Side-chain replacements in a nanobody against toluene-4-monooxygenase system protein D

The target is bacterial toluene-4-monooxygenase system protein D: MKTVEKLEEGLVGPVLRGVDADIIDAVIAAAEIDNPDREVVVEDRGGYVRVHARGRFRLTRETMERILGRPFELRELEPSLSAFAGHVETGDEEWVWRLHTAAREG

The starting nanobody, numbered sequentially along its chain, is: EVQLVESGGGLVQPGGSLRLSCAASGFTFSIYPMGWFRQAPGQEREFVALIRSFTGKTDYSDSARGRFTISRDNAKNTVYLQMNSLKPEDTGVYFCAATLFLRARSPRDYEYWGQGTQVTVSS

Predicted structure:
């Protein structure tokens, strides 16, 4: 197994299947809008698209609804979500991916 | 301030070709689907084509499909319409427009508009 280039170290966020153009286009636009203080990295891996940012990646229902032009629940991402990097914290209004760097207290 | 500036219109004979350009500024061009509309005198603006920002997926009106090609260059903040096999019925003012909606055929779906460029197809 090869370590990905250094840009992938510390990157978190969704990995999407490339067959749903609506979801791919929407997530990429929403990523730019919802993560304004971070560089969003988009990688097309031949059938999968990685949409990541360093340390923290946020996606909101409000932005997705604006882009798609319809009501949207974030759980609608699930059929397109083939993987992700980091831990995801899900809620009704936002999903946030973060680094898996915190040890459990114990 | 948002600006969309069309160019490349003109007079052309039936069967000819034109390439329209639309230079964009004042917004994040790389996340906006871009479209072209046209308007003949006394008519409403009619959808011609749309291109998405990342996938580049396109949508064409029935009259444009097969003859026109929409494209974009995000590095130049520019969208293009290559029009081939032009017909007199293609005559009108062509407008560039921007929307965040991925599927947008109605003028009401578009947030920003250019001033238009005249295309005249005549013998």
């Amino acid at each position: 197994m090869k370590t990905v280039e250094k840009l992938e170290e510390g990157l978190v966020g969704p990995v999407l299947r490339g067959v749903d153009a609506d979801i791919i286009d929407a997530v990429i636009a929403a990523a730019e809008i919802d993560n304004p203080d971070r560089e969003v990295v988009v990688e097309d891996r031949g059938g999968y698209v990685r949409v990541h940012a360093r340390g923290r990646f946020r996606l909101t229902r409000e932005t997705m609804e604006r882009i798609l032009g319809r009501p949207f629940e974030l759980r609608e991402l699930e059929p397109s979500l083939s993987a992700f990097a980091g831990h995801v914290e899900t809620g009704d209004e936002e999903w946030v991916w973060r680094l898996h760097t915190a040890a459990r207290e114990g | 301030e948002v600006q969309l500036v069309e160019s490349g219109g003109g007079l052309v004979q039936p069967g000819g070709s034109l390439r329209l350009s639309c230079a964009a500024s004042g917004f994040t061009f790389s996340i906006y689907p871009m479209g072209w509309f046209r308007q003949a005198p006394g008519q409403e603006r009619e959808f011609v084509a749309l291109i998405r920002s990342f996938t580049g997926k396109t949508d064409y009106s029935d009259s444009a499909r097969g003859r026109f090609t929409i494209s974009r260059d995000n590095a130049k903040n520019t969208v293009y319409l290559q029009m081939n096999s032009l017909k007199p019925e293609d005559t009108g003012v062509y407008f560039c427009a921007a929307t965040l909606f991925l599927r947008a055929r109605s003028p009401r779906d578009y947030e920003y508009w250019g001033q238009g460029t005249q295309v005249t197809v005549s013998s």

All structures and binding effects here are computed, and only experiments could confirm them.

What does L102->A do in the binder's CDR3 loop? Predicted affinity falls. Leucine rests against the target's helical residues D22, D25, A26 and I67, and its backbone hydrogen bonds to that of I67. Alanine only grazes I67 and loses the bond, which suggests that the larger side chain both fills space and holds the loop in place.

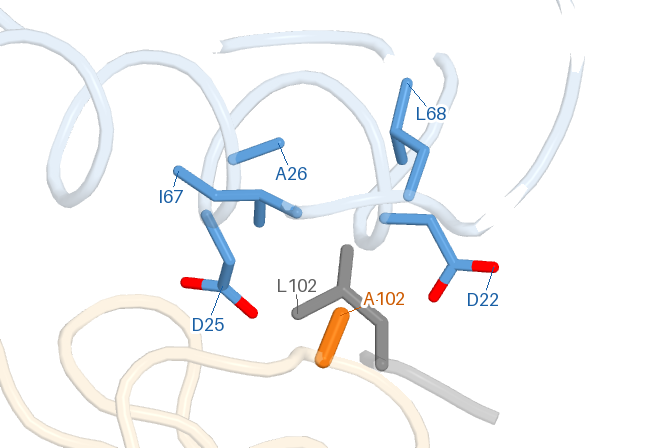
L102->A beside target D22, D25, A26 and I67, with the old side chain gray, the new one orange and target residues blue. The close-ups each come from a single predicted structure, whose polar contacts are dashed; only those that persist from model to model count as bonds in the text.

How does R52->Y + E111->D fare? The pair is predicted to be tolerated, with no gain, so the starting design remains the incumbent. In CDR2, R52 forms salt bridges with target D22 and D25. Tyrosine instead hydrogen bonds to D22 and lies against A21, D22 and D25, while binder S53 gains hydrogen bonds to D25. These may offset the lost charge pairing. Position 111 in CDR3 has no lasting target contact either way.

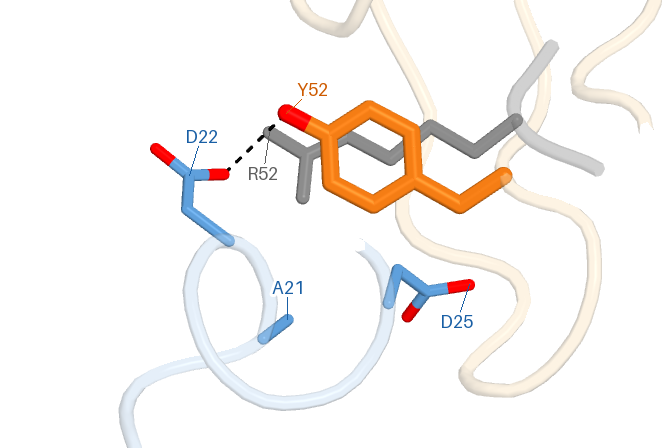
R52->Y with target A21, D22 and D25.

What about F54->H + T55->L, neighbors in CDR2? This round is predicted to be damaging. F54 covers the target's hydrophobic I24, I28 and V42 and bonds to D25 through its backbone, whereas the more polar histidine keeps only I28. T55 touches target A21 and hydrogen bonds to D25 through both backbone and side chain, and leucine does none of this. Either loss could be responsible.

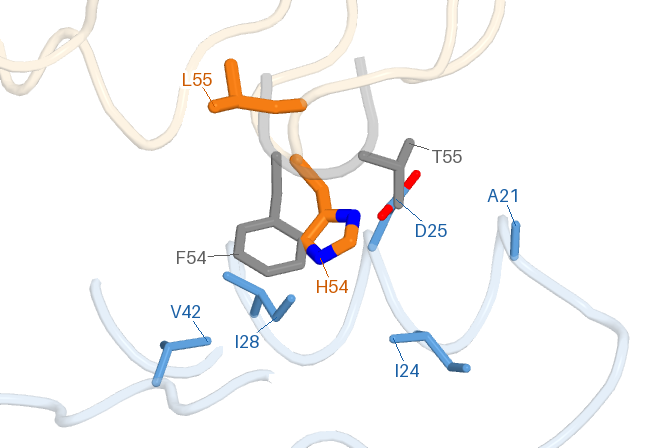
F54->H + T55->L with target A21, I24, D25, I28 and V42.

And T55->N on its own? It lowers predicted affinity. Asparagine still offers target D25 a side-chain hydrogen bond, but threonine's packing disappears, as do the backbone bonds from binder positions 54 and 55. Polarity alone seems insufficient here, perhaps because the side chain must also let the backbone approach the aspartate.

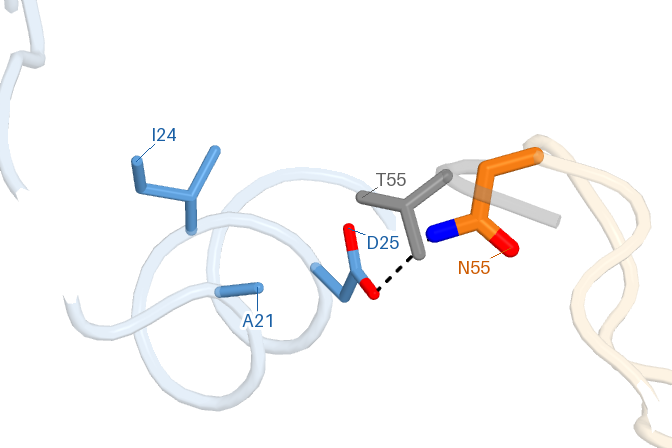
T55->N near target A21, I24 and D25.

What follows from R52->N + L102->M? Predicted affinity falls steeply. The replacements remove the arginine that pairs with target D22 and D25 and the branched leucine that fits against A26 and I67. The variant cannot be placed reliably on the target, so there are no new contacts to interpret and no way to divide the blame.

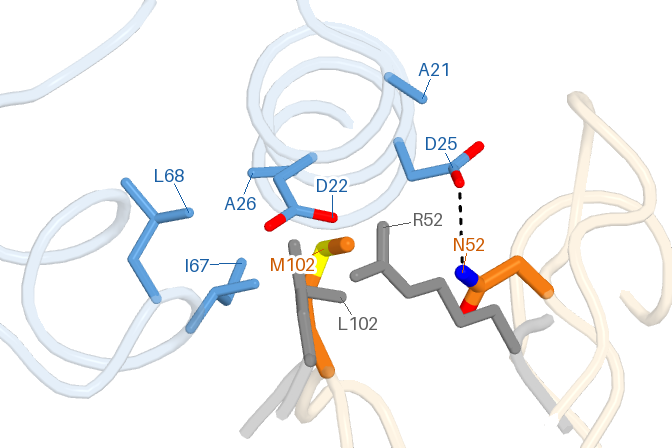
R52->N + L102->M with target D22, D25, A26 and I67.

How does the design respond to L100->D in CDR3? The replacement is predicted to be damaging. Leucine only brushes target R66 and I67, while aspartate forms a salt bridge with R66 and touches I33. The contacts do not explain the decline, though stripping water from a charged group may cost more than the bridge returns.

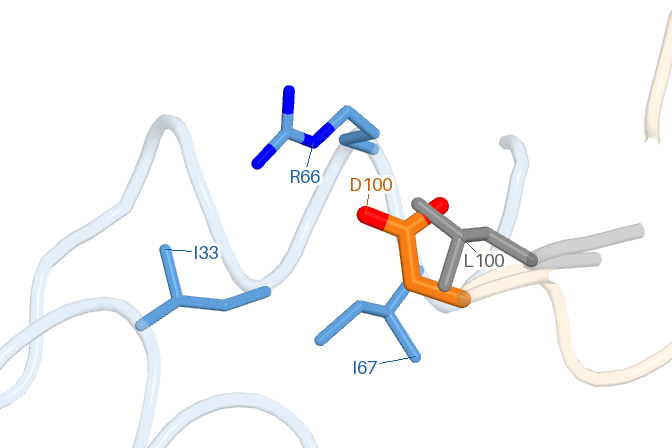
L100->D among target I33, R66 and I67.

Where does S53->R + T55->M in CDR2 land? Its predicted affinity is far below the incumbent's. Both original residues are small and sit by target D25, S53 only just touching it and T55 hydrogen bonding to it. No trustworthy arrangement emerges for the variant, so crowding by the two long side chains is only a plausible guess.

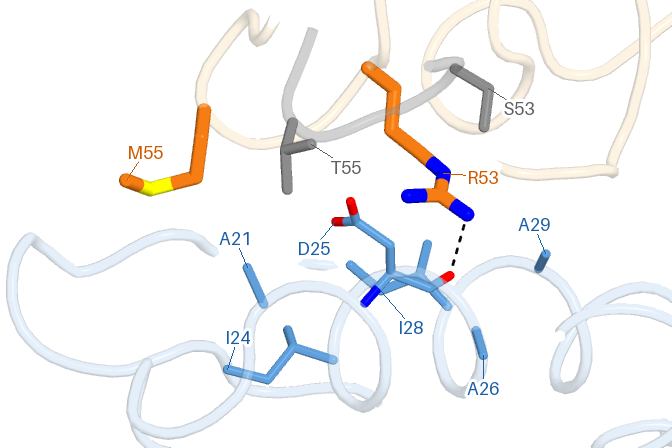
S53->R + T55->M with target A21, D25, I28 and A29.

What is the effect of R103->Y in CDR3? Predicted affinity rises, and this design becomes the incumbent. Arginine's salt bridge with target D22 gives way to a hydrogen bond and packing against the same residue, although binder F54 loses its backbone bond to D25. With binder R52 already pairing with D22, a second positive charge may be worth less than a neutral polar side chain that fits.

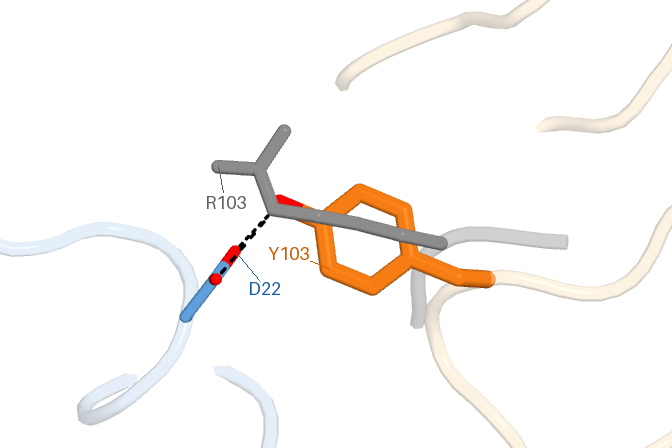
R103->Y next to target D22.

With Y103 in place, what does T55->F do? It is predicted to be severely damaging. The ring reaches target A21 and I24, but threonine's backbone and side-chain hydrogen bonds to D25 vanish. Hydrophobic contact appears to be a poor substitute for satisfying that carboxylate.

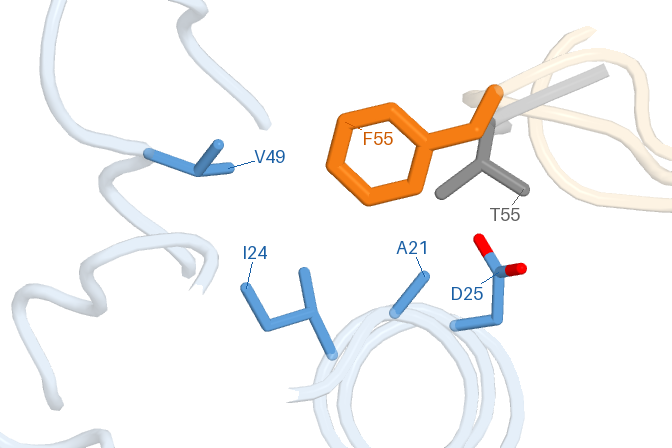
T55->F with target A21, I24, D25 and V49.

How about K57->Y, farther along CDR2? Predicted affinity drops. Lysine makes only glancing contact with target D22, and tyrosine makes no persistent contact at all. So small a difference explains little, but a positive charge near the acidic D22 and D25 may help even at a distance.

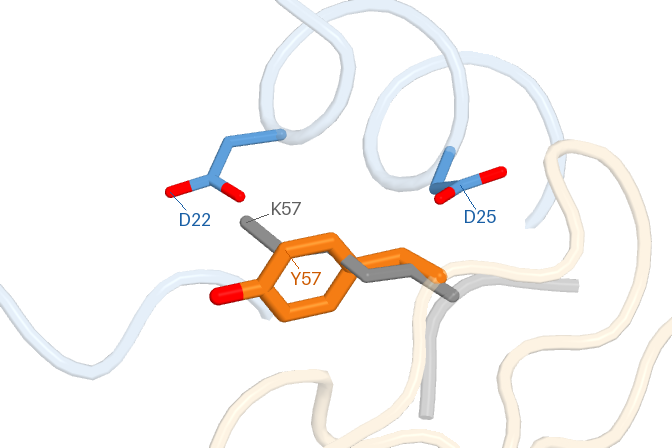
K57->Y with target D22 and D25.

What comes of F54->Y + T55->S? The pair is predicted to be advantageous, and both replacements join the incumbent. F54 at this stage touches target I24, I28, V42, D44 and V49. Tyrosine keeps I24, I28 and V49 and restores the backbone bond to D25. Serine gives up threonine's packing but preserves its hydrogen bonds to D25, while binder Y103 shifts its packing from target D22 to L68. A better seating of the loop around D25 could explain the gain, though neither replacement can be credited alone.

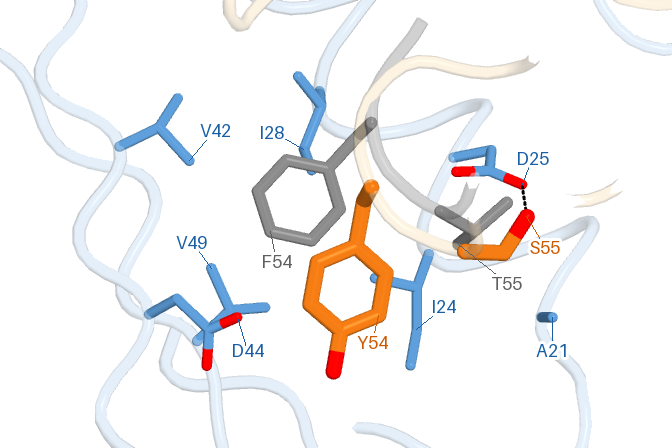
F54->Y + T55->S with target A21, I24, D25, I28 and V49.

What happens with I31->L in CDR1? Predicted affinity falls. Both isomers contact target I28, E32 and V40, so the local contacts give no reason. Elsewhere, binder Y54 picks up target D44 and loses its backbone bond to D25, hinting that the branching at position 31 influences how CDR2 sits.

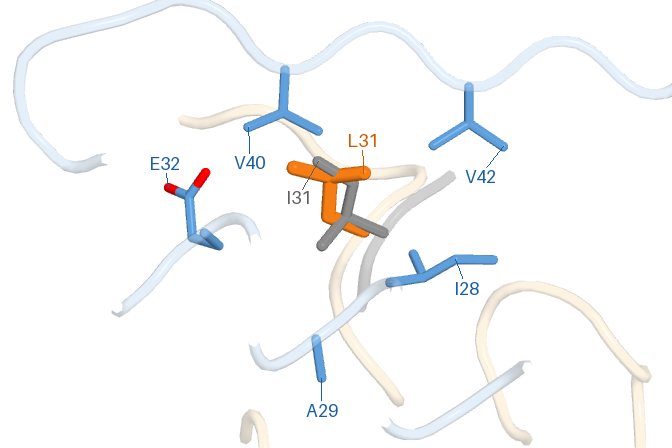
I31->L with target I28, E32 and V40.

How does S53->E + L100->W compare with the incumbent? This round is predicted to be very damaging. Where serine lightly touches target D25 and I28, glutamate presses a negative charge against D25. L100, by now nestled against target A29, E32 and I33, becomes a tryptophan that keeps only I33, and binder I31 loses target V40. Charge repulsion is a likely contributor, but the lost packing may matter too.

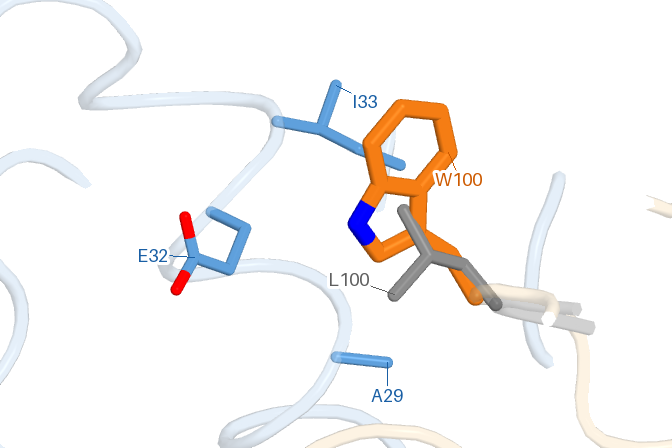
L100->W beside target A29, E32 and I33.

What does Y54->F + Y103->N bring? Predicted affinity is essentially unchanged, and the incumbent stays. Phenylalanine retains tyrosine's contacts with target I24, I28 and V49 and the backbone bond to D25, so the hydroxyl at position 54 looks dispensable. Asparagine at 103 loses the hydrogen bond to target D22 and hardly reaches L68. That position may not need a ring, although the two replacements could be masking each other.

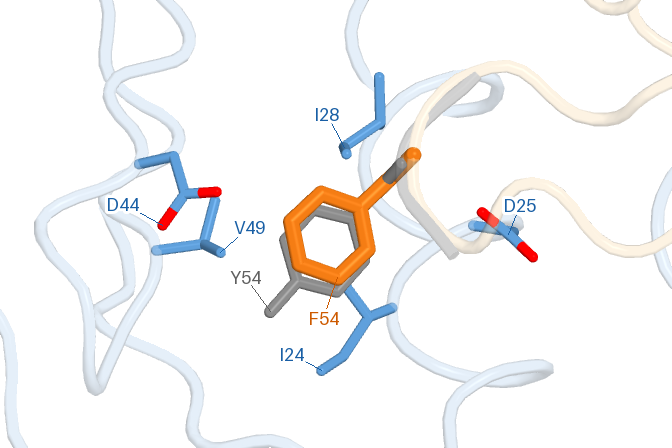
Y54->F with target I24, D25, I28 and V49.

And L102->R? Predicted affinity falls sharply. Leucine lies against target D25, A26 and I67. Arginine keeps I67, adds a backbone bond to it and forms a salt bridge with D22. However, binder R52 loses its bridges to D22 and D25, and binder F101 comes away from target R66. The new arginine seems to compete for an acidic patch that already has a partner, which is why a new contact must be weighed against those it displaces.

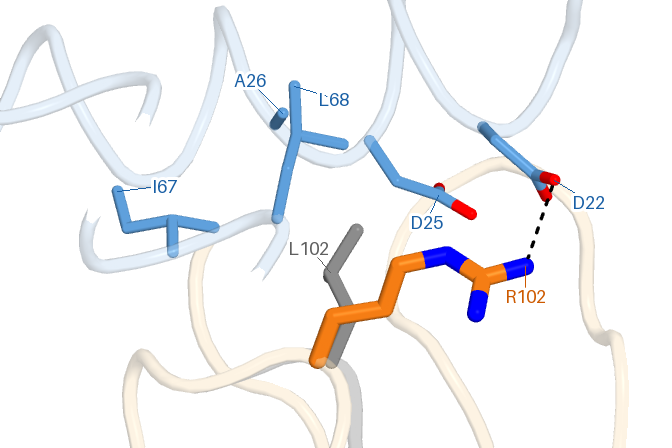
L102->R among target D22, D25, A26, I67 and L68.

What is the result of S53->N? It is predicted to be advantageous and is carried into the incumbent. Serine only skims target D25 and I28, whereas asparagine settles against D25 and hydrogen bonds to its backbone. The neutral amide appears just long enough to reach the helix without bringing glutamate's charge or arginine's bulk.

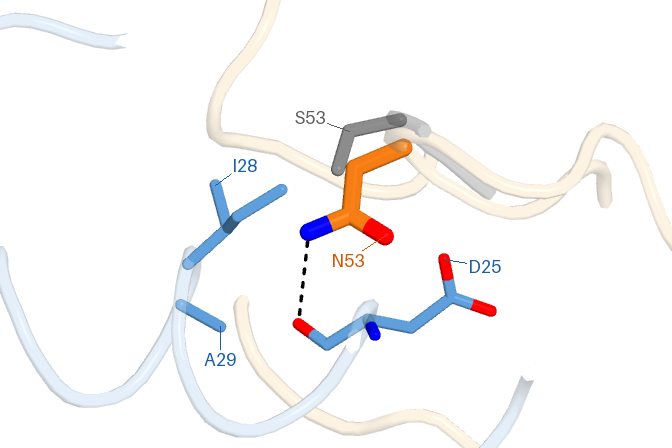
S53->N with target D25, I28 and A29.

How does S55->G turn out? Predicted affinity falls a long way. Serine's backbone and side-chain hydrogen bonds to target D25 are lost, and glycine keeps no stable contact. Binder R52 also loses its packing against D25, and binder Y54 trades its backbone bond to D25 for a hydrogen bond to target D44. Removing the hydroxyl and adding flexibility probably loosens the whole turn.

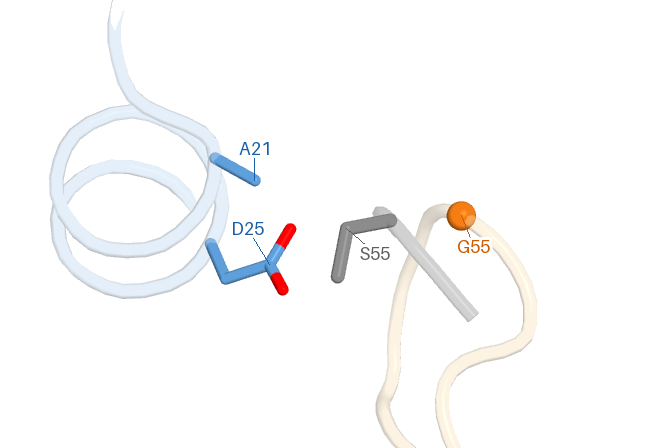
S55->G near target A21 and D25.

The best design of the series carries S53->N + F54->Y + T55->S + R103->Y, with a confidently modelled interface and predicted affinity far above that of the start: EVQLVESGGGLVQPGGSLRLSCAASGFTFSIYPMGWFRQAPGQEREFVALIRNYSGKTDYSDSARGRFTISRDNAKNTVYLQMNSLKPEDTGVYFCAATLFLYARSPRDYEYWGQGTQVTVSS

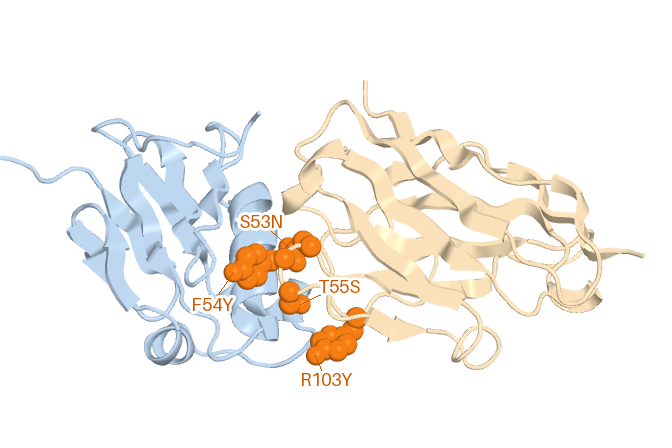
The final complex, with the target pale blue, the binder pale orange and side chains that differ from the start as orange spheres.

Above all, the predictions favor a binder that surrounds target D25 with hydrogen bonds from CDR2. That means asparagine at binder position 53, an available backbone at 54 and 55, and a small hydroxyl-bearing side chain, serine or threonine, at 55. Phenylalanine or tyrosine at 54 covers target I24, I28 and V49. Binder R52 pairs with target D22 and D25, though a variant with tyrosine there is tolerated, and binder K57 also bridges to D22 in the final model.

Around this polar center, the predictions favor hydrophobic side chains of particular shapes: binder I31 against target I28, E32 and V40, binder L100 against A29, E32 and I33, and binder L102 against A26 and I67, with the neighboring F101 on target R66 and I67. At binder position 103, neutral tyrosine is preferred to arginine. The predictions argue against bulk, asparagine or glycine at 55, alanine or arginine at 102, aspartate at 100 and, less certainly, long charged residues at 53. They also caution against giving up a leucine just to gain a salt bridge.